# Reading a minibinder interface on a DUF551 protein

The target is a DUF551 domain-containing protein from Pseudomonadaceae: MSEWISVETALPSDEEGTVAVLTKENDVLTAWATYWSGARSDFACWTFPHPDDDDSVVTHWCRLPPLPKA

The starting design is a 94-residue minibinder: NKRRRLLYILKNANTSFRKMVRKKLKKEGKDSSDEGIRAFARKNEDILKNFFLKYFKNAGVELSDEIYKLVDRIVKLILKHDPSDEEFEAFFNQ

Predicted complex (target, then binder):
Amino acid sequence: MSEWISVETALPSDEEGTVAVLTKENDVLTAWATYWSGARSDFACWTFPHPDDDDSVVTHWCRLPPLPKA
Amino acid sequence: NKRRRLLYILKNANTSFRKMVRKKLKKEGKDSSDEGIRAFARKNEDILKNFFLKYFKNAGVELSDEIYKLVDRIVKLILKHDPSDEEFEAFFNQ
């Protein structure tokens, strides 16, 4: 299905939105890539729904699967 | 309720934006105080606005005309000073 992608290999585009991320501590969280200029020009950081997670070191990410049927 | 959810998102987005900018300013050896962060935001208002819009979108909030107007209003407040919790609370009573 979705494959874990190393952040050293690629980052999601600005348009991708929320993805699954794997942290250095092996936590699986949701986050999105934030860019200084918007689309793809300059990666700023990973942003999380809860700012307490903002210091997390992301090692991998993957696209989320489509939402299941109700 | 809807107002509490929007307020929660606004507070979180402001916190995250400030952390991101502070880290950048420190790395560049620039003024990373509250005034330095505001100066960055004034020069880069589009970045601030888009950061908030993306936060709402990724929180599952539809980007209606109401949300765009809300973001415009909070951006104006942030450019004046870092809002207190009371100012965030009062924001929706206007």
């Amino acid at each position: 299905m979705s494959e874990w992608i190393s952040v050293e290999t690629a980052l999601p585009s600005d348009e991708e939105g929320t993805v699954a991320v794997l942290t250095k501590e092996n936590d699986v969280l949701t986050a999105w890539a934030t860019y200084w200029s918007g689309a793809r020009s300059d990666f700023a950081c990973w942003t999380f729904p809860h700012p307490d997670d903002d210091d997390s070191v992301v090692t991998h990410w993957c696209r989320l699967p489509p939402l299941p049927k109700a | 309720n809807k107002r509490r959810r929007l307020l929660y998102i606004l507070k979180n987005a402001n916190t995250s934006f400030r952390k991101m900018v502070r880290k950048k300013l420190k790395k560049e050896g620039k003024d990373s105080s509250d005034e330095g962060i505001r100066a960055f935001a004034r020069k880069n208002e589009d970045i601030l606005k888009n950061f908030f819009l993306k936060y709402f979108k990724n929180a599952g909030v539809e980007l209606s005309d109401e949300i765009y107007k809300l973001v415009d209003r909070i951006v104006k407040l942030i450019l004046k000073h870092d809002p207190s919790d009371e100012e965030f609370e009062a924001f929706f009573n206007q």

The site spans the target's strand residues Trp32, Thr34, Cys45 and Thr47, loops bearing Asp14, Trp36 and Pro49, and a helical stretch with Pro51 and Asp54. The binder meets it mainly through helices 1 and 3.

Every structure and effect here is computed rather than measured. Mutations are always in the binder, and each design is compared with the reference, the best design so far.

## Helix 3 and target Trp32

Q: Suppose Lys19Trp and Tyr55Leu are introduced. What happens to binding?

A: It probably weakens greatly, and no reliable complex is predicted. In the reference, Lys19 hydrogen-bonds to the backbone of target Pro51, while Tyr55 lies against target Trp32, Thr47 and Pro49. Leucine may fill that ring's space poorly, but neither mutation is isolated.

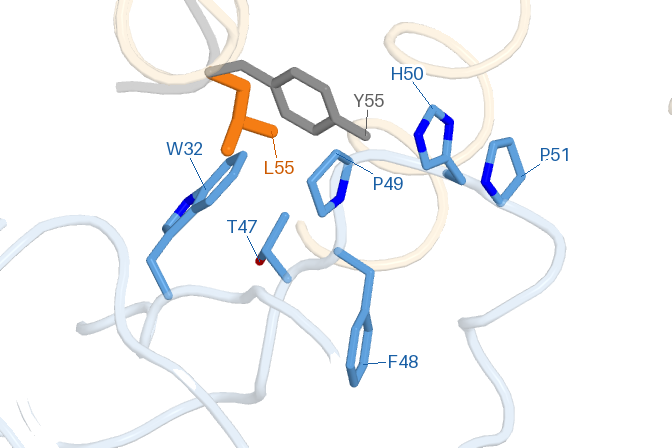
Tyr55Leu near target Trp32, Thr47 and Pro49, with old side chains gray, new ones orange and target residues blue. Here and below, any dashes link polar atoms that lie close in one sampled model; the discussion ignores those that don't recur across predictions.

Q: Assess whether Lys24Met, Lys54Ile, Tyr55Gln and Asn58Tyr damage binding.

A: They do; predicted binding suffers badly, with no trustworthy placement. Isoleucine cannot reproduce Lys54's salt bridge to target Asp14, and glutamine lacks Tyr55's ring, so several losses may combine.

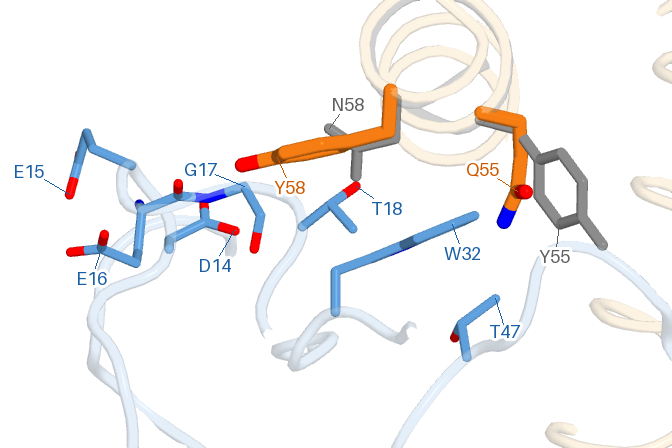
Asn58Tyr and Tyr55Gln near target Gly17, Trp32 and Thr47.

Q: Would Ser16Ile, Phe51Gln, Lys54His and Asn58Leu disrupt binding?

A: Yes, severe disruption is predicted, leaving the arrangement uncertain. Ser16's hydroxyl, which bonds to target Asp54, is gone, as is Phe51's ring against target Thr34 and Thr47. Either could matter.

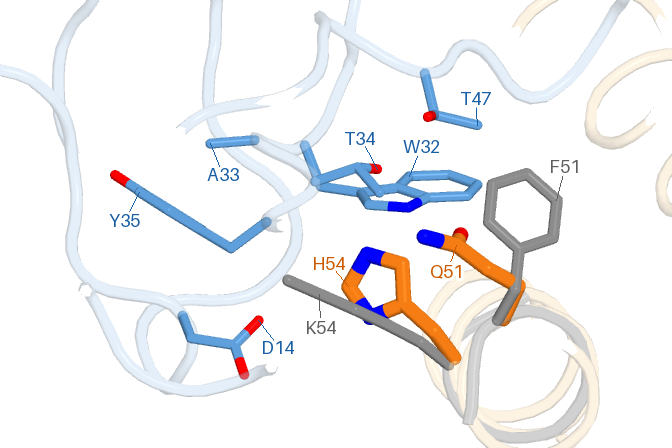
Lys54His and Phe51Gln near target Asp14, Trp32 and Thr34.

## Helix 1 and target Trp36 and Pro51

Q: Rate Thr15Gly, Val21Thr, Lys24Arg and Lys54Arg as a modification.

A: Harmful, most likely. Gly15 gives up contact with target Pro51, and Thr21 only grazes target Trp36, which Arg24 still meets. Arg54 keeps the salt bridge but leaves target Trp32 and Ala33. Thinner packing along helix 1, plus glycine's tendency to loosen helices, may be responsible.

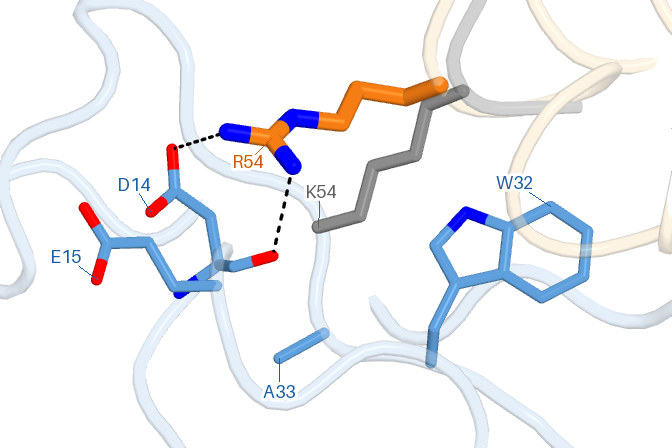
Lys54Arg near target Asp14, Trp32 and Ala33.

Q: Suppose Asn12Ile, Lys19Tyr, Met20Leu and Tyr55Trp are introduced. How does binding respond?

A: It probably falls sharply, with no dependable complex modelled. Isoleucine cannot supply Asn12's hydrogen bond to the backbone of target Pro49, and tryptophan may be too bulky at 55.

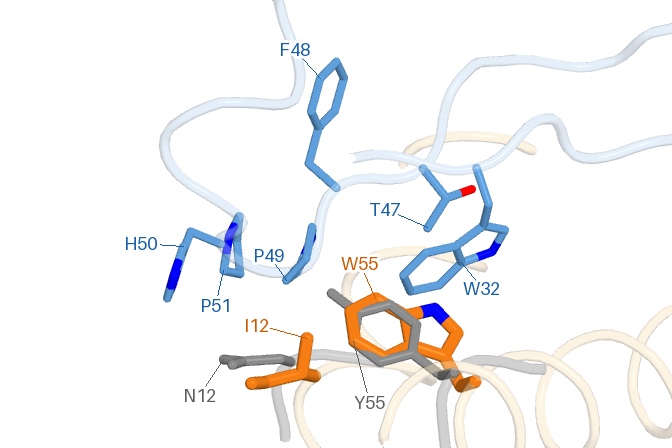
Tyr55Trp and Asn12Ile near target Trp32, Pro49 and Pro51.

Q: Assess whether Tyr8Gln, Lys19Arg, Val21Phe and Ile47Val damage binding.

A: They don't; predicted binding is stable, and the reference stays. Gln8 loses Tyr8's hold on target His50, while Arg19 gains a salt bridge to target Asp54. Phe21 and Val47 maintain contact with target Trp36. Gains and losses may cancel.

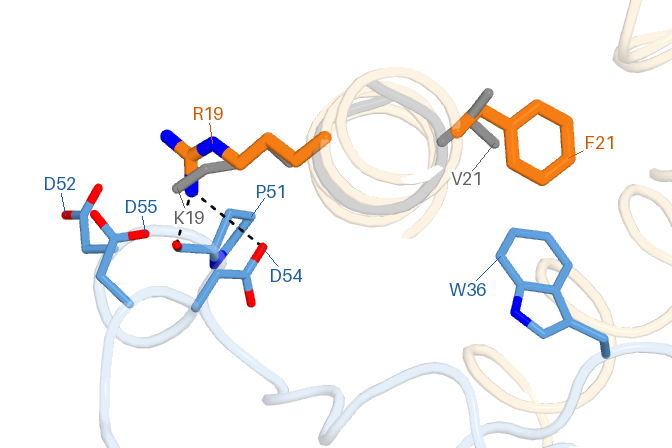
Lys19Arg and Val21Phe near target Trp36, Pro51 and Asp54.

## Helix 3 and target Asp14, Gly17 and Thr18

Q: Would Asn12Met, Phe51Met, Lys54Glu and Asn58Ile disrupt binding?

A: Yes, heavily, according to the prediction, which finds no convincing fit. Glu54 puts a negative charge where lysine pairs with target Asp14. Repulsion is plausible, though the other mutations also alter contacting residues.

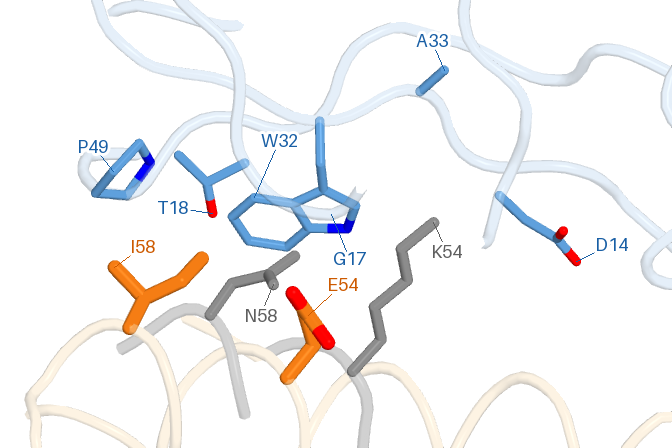
Lys54Glu and Asn58Ile near target Asp14, Gly17 and Trp32.

Q: Rate Tyr55Phe and Asn58His as a modification.

A: Neutral, most likely, so neither is kept. Phe55 preserves the ring's packing without tyrosine's hydrogen bonds to the backbone of target Phe48 and Pro49, suggesting those bonds are dispensable. His58 adds a hydrogen bond to target Thr18, while binder Lys54 loses its bonds to the target backbone.

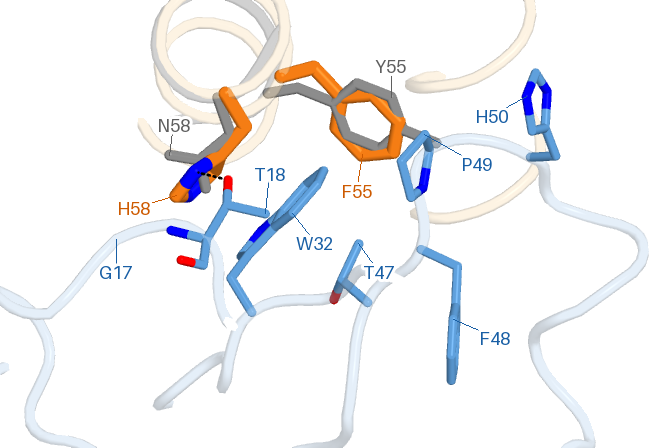
Tyr55Phe and Asn58His near target Thr18, Trp32 and Pro49.

Q: Suppose Ser16Ala and Asn58Asp are introduced. What happens to binding?

A: It probably weakens drastically, and the binder's position becomes unreliable. Alanine cannot hydrogen-bond to target Asp54 as Ser16 does. Asp58 brings negative charge to a spot beside target Gly17 and Trp32, on an already acidic surface. Either could explain the drop.

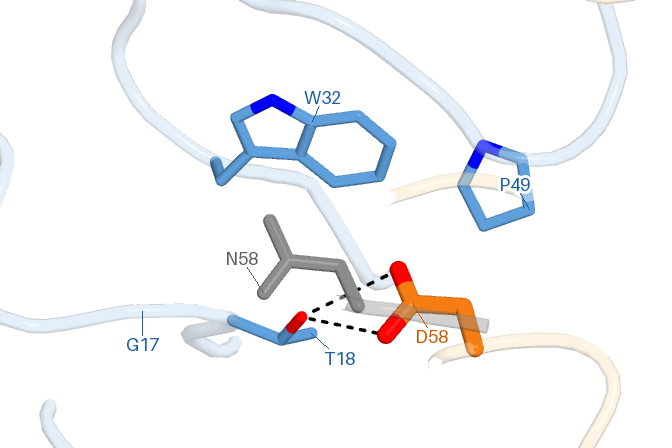
Asn58Asp near target Gly17, Thr18 and Trp32.

Q: Assess whether Lys54Arg and Tyr55Phe damage binding.

A: They don't; predicted binding improves, and this design becomes the reference. Arg54 retains the salt bridge and backbone bond to target Asp14 and now rests against it, leaving target Trp32 and Ala33. Phe55 still covers target Trp32, Thr47 and Pro49. This largely nonpolar patch may suit a plain ring, although neither mutation is tested alone.

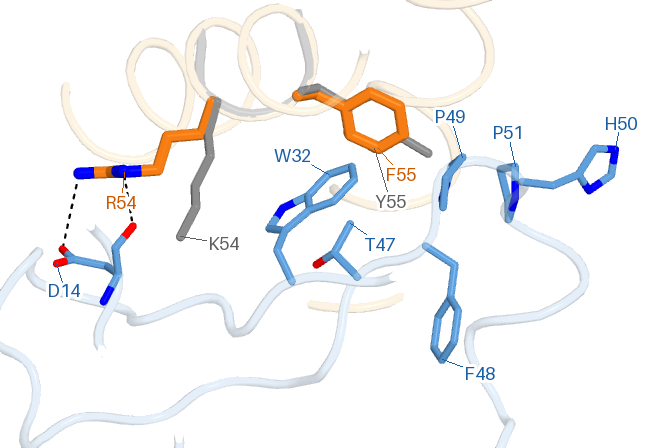
Tyr55Phe and Lys54Arg near target Asp14, Trp32 and Pro49.

Q: Would Tyr8Lys, Met20Gln, Phe55Tyr and Asn58Gln disrupt binding?

A: Yes, a large loss is predicted. Lys8 leaves target His50, and Gln20 keeps target Cys45 but loses Trp36 and Ala44. Tyr55 and Gln58 add hydrogen bonds, while binder Phe51 slips off target Thr47. The new polar contacts apparently cannot replace the lost packing.

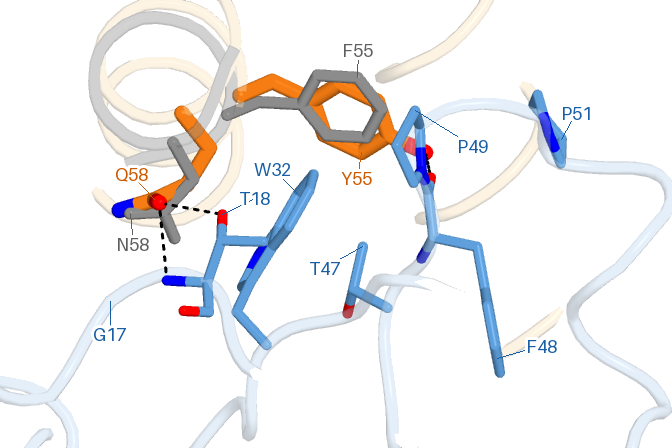
Phe55Tyr and Asn58Gln near target Thr18, Trp32 and Phe48.

## The target's strands and the binder's periphery

Q: Rate Asn12Met, Lys23Asn, Lys24Met and Phe51His as a modification.

A: Very harmful, most likely, and the binder shifts. Met12 loses target Pro49 and Pro51, Asn23 drops the salt bridge to target Asp55, and His51 only brushes target Thr34 and Ser37. Met24 stays on target Trp36. Asn12 and Phe51 may help hold the binder in register.

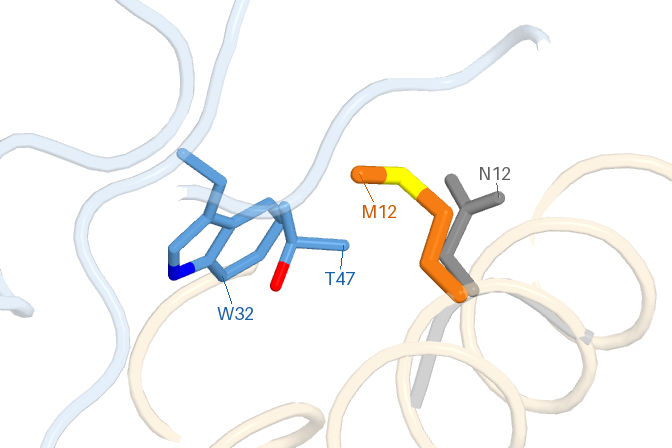
Asn12Met near target Trp32 and Thr47, with the earlier binder overlaid.

Q: Suppose Asn1Ser, His81Lys, Glu87Asp and Phe91Leu are introduced. How does binding respond?

A: It likely improves, and all are carried into the new reference. None of these loop and helix 5 positions steadily touches the target before or after, so contacts do not explain the gain.

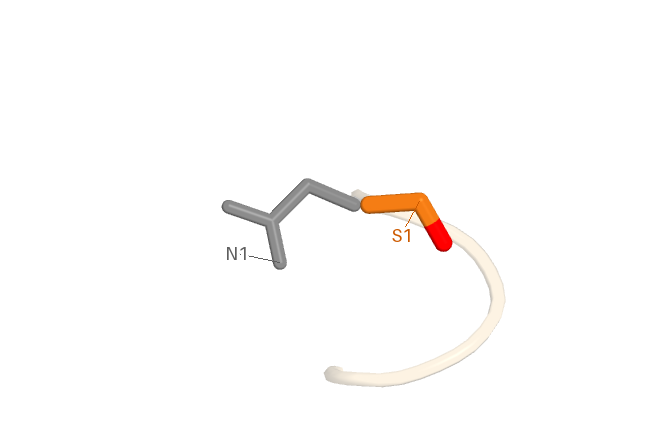
Asn1Ser, with no target residue close enough to draw.

Q: Assess whether Ile47Val and Phe51Leu damage binding.

A: They do; predicted binding suffers greatly. Val47 still meets target Trp36, but Leu51 hardly reaches target Thr34 and Thr47, and binder Val21 loses target Trp36. Since Ile47Val appears earlier in a neutral design, losing the broad phenyl ring is the likelier cause.

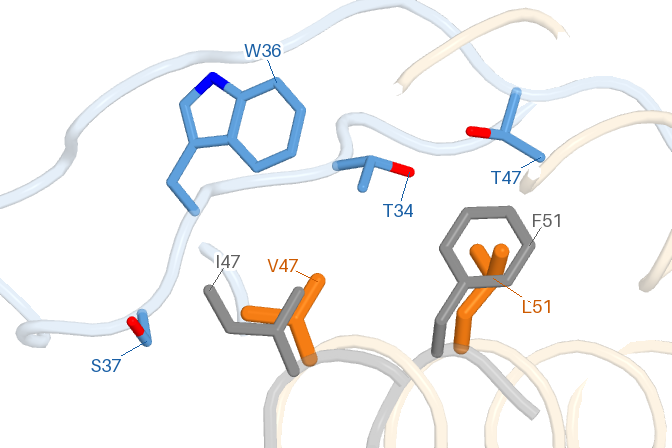
Ile47Val and Phe51Leu near target Thr34, Trp36 and Thr47.

## Helix 1 and target Cys45

Q: Would Phe17Trp, Lys19Trp, Arg54Lys and Ala59Ser disrupt binding?

A: No, they are predicted to enhance it, and this design becomes the reference. Trp19 trades a backbone hydrogen bond for packing against target Cys45, Asp54 and Asp55. Lys54 regains target Trp32 and Ala33, while positions 17 and 59 make no steady contact. Binder Met20 gains target Thr34, and binder Lys23 loses its salt bridge. Broader packing may help, though the credit cannot be divided. Trp19's presence here also points to Tyr55Leu as the first design's problem.

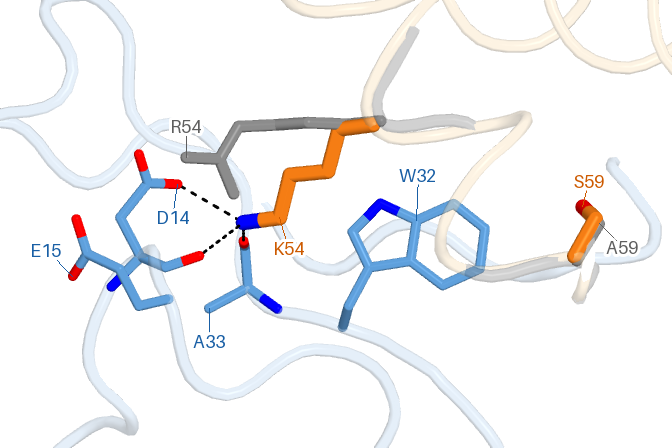
Arg54Lys and Ala59Ser, with target Asp14, Trp32 and Ala33.

Q: Rate Thr15Val and Met20Ile as a modification.

A: Harmful, most likely. Val15 keeps threonine's contact with target Pro51. Ile20 holds target Trp36, Ala44 and Cys45 but loses Thr34, suggesting that methionine's long, flexible chain fits better.

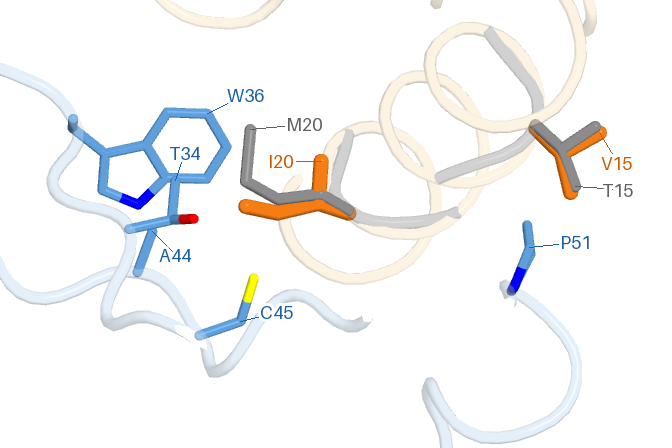
Met20Ile and Thr15Val near target Thr34, Trp36 and Pro51.

Q: Suppose Asn12Gln, Met20Glu, Phe40Leu and Ile47Ser are introduced. What happens to binding?

A: It probably weakens steeply, with no credible complex predicted. Met20, Phe40 and Ile47 all rest on target Trp36 in the reference. Charged or smaller replacements plausibly dismantle that hydrophobic cluster.

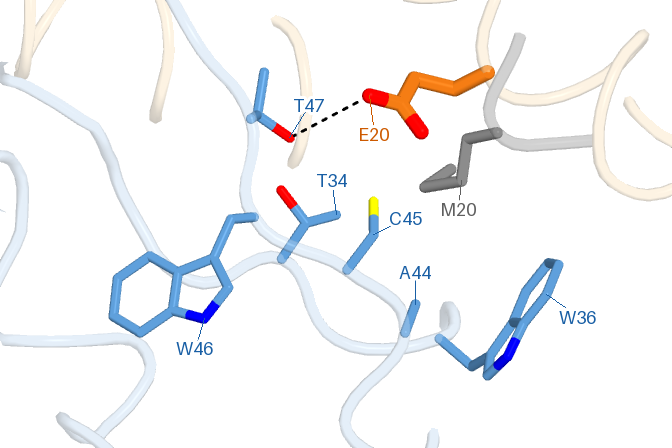
Met20Glu near target Thr34, Trp36 and Cys45.

## The whole interface

The best design combines Asn1Ser, Phe17Trp, Lys19Trp, Tyr55Phe, Ala59Ser, His81Lys, Glu87Asp and Phe91Leu. It is predicted to bind far better than the start, with a confidently modelled interface: SKRRRLLYILKNANTSWRWMVRKKLKKEGKDSSDEGIRAFARKNEDILKNFFLKFFKNSGVELSDEIYKLVDRIVKLILKKDPSDEDFEALFNQ

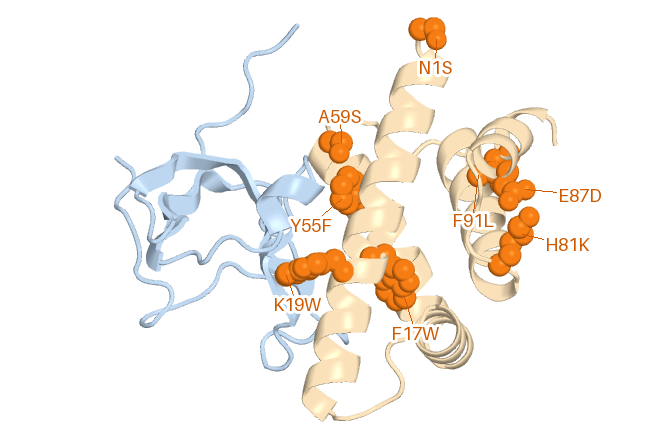
The final complex, with the target pale blue, the binder pale orange and side chains that differ from the start as orange spheres.

The predictions favor a hydrophobic core on the binder: Phe51 over target Thr34 and Thr47, Phe55 (or tyrosine) against target Trp32 and Pro49, and flexible Met20 joining Val21, Phe40 and Ile47 around target Trp36. Tryptophan at 19 extends the packing.

Around this core, they favor lysine or arginine at 54 for target Asp14, Ser16 for target Asp54, Asn12 for the backbone of target Pro49, and asparagine or histidine at 58.

They argue against acidic residues at 20, 54 and 58, replacing Phe51 or Met20, nonaromatic or oversized residues at 55, and glycine at 15. Because these mutations come in groups, each preference remains an inference.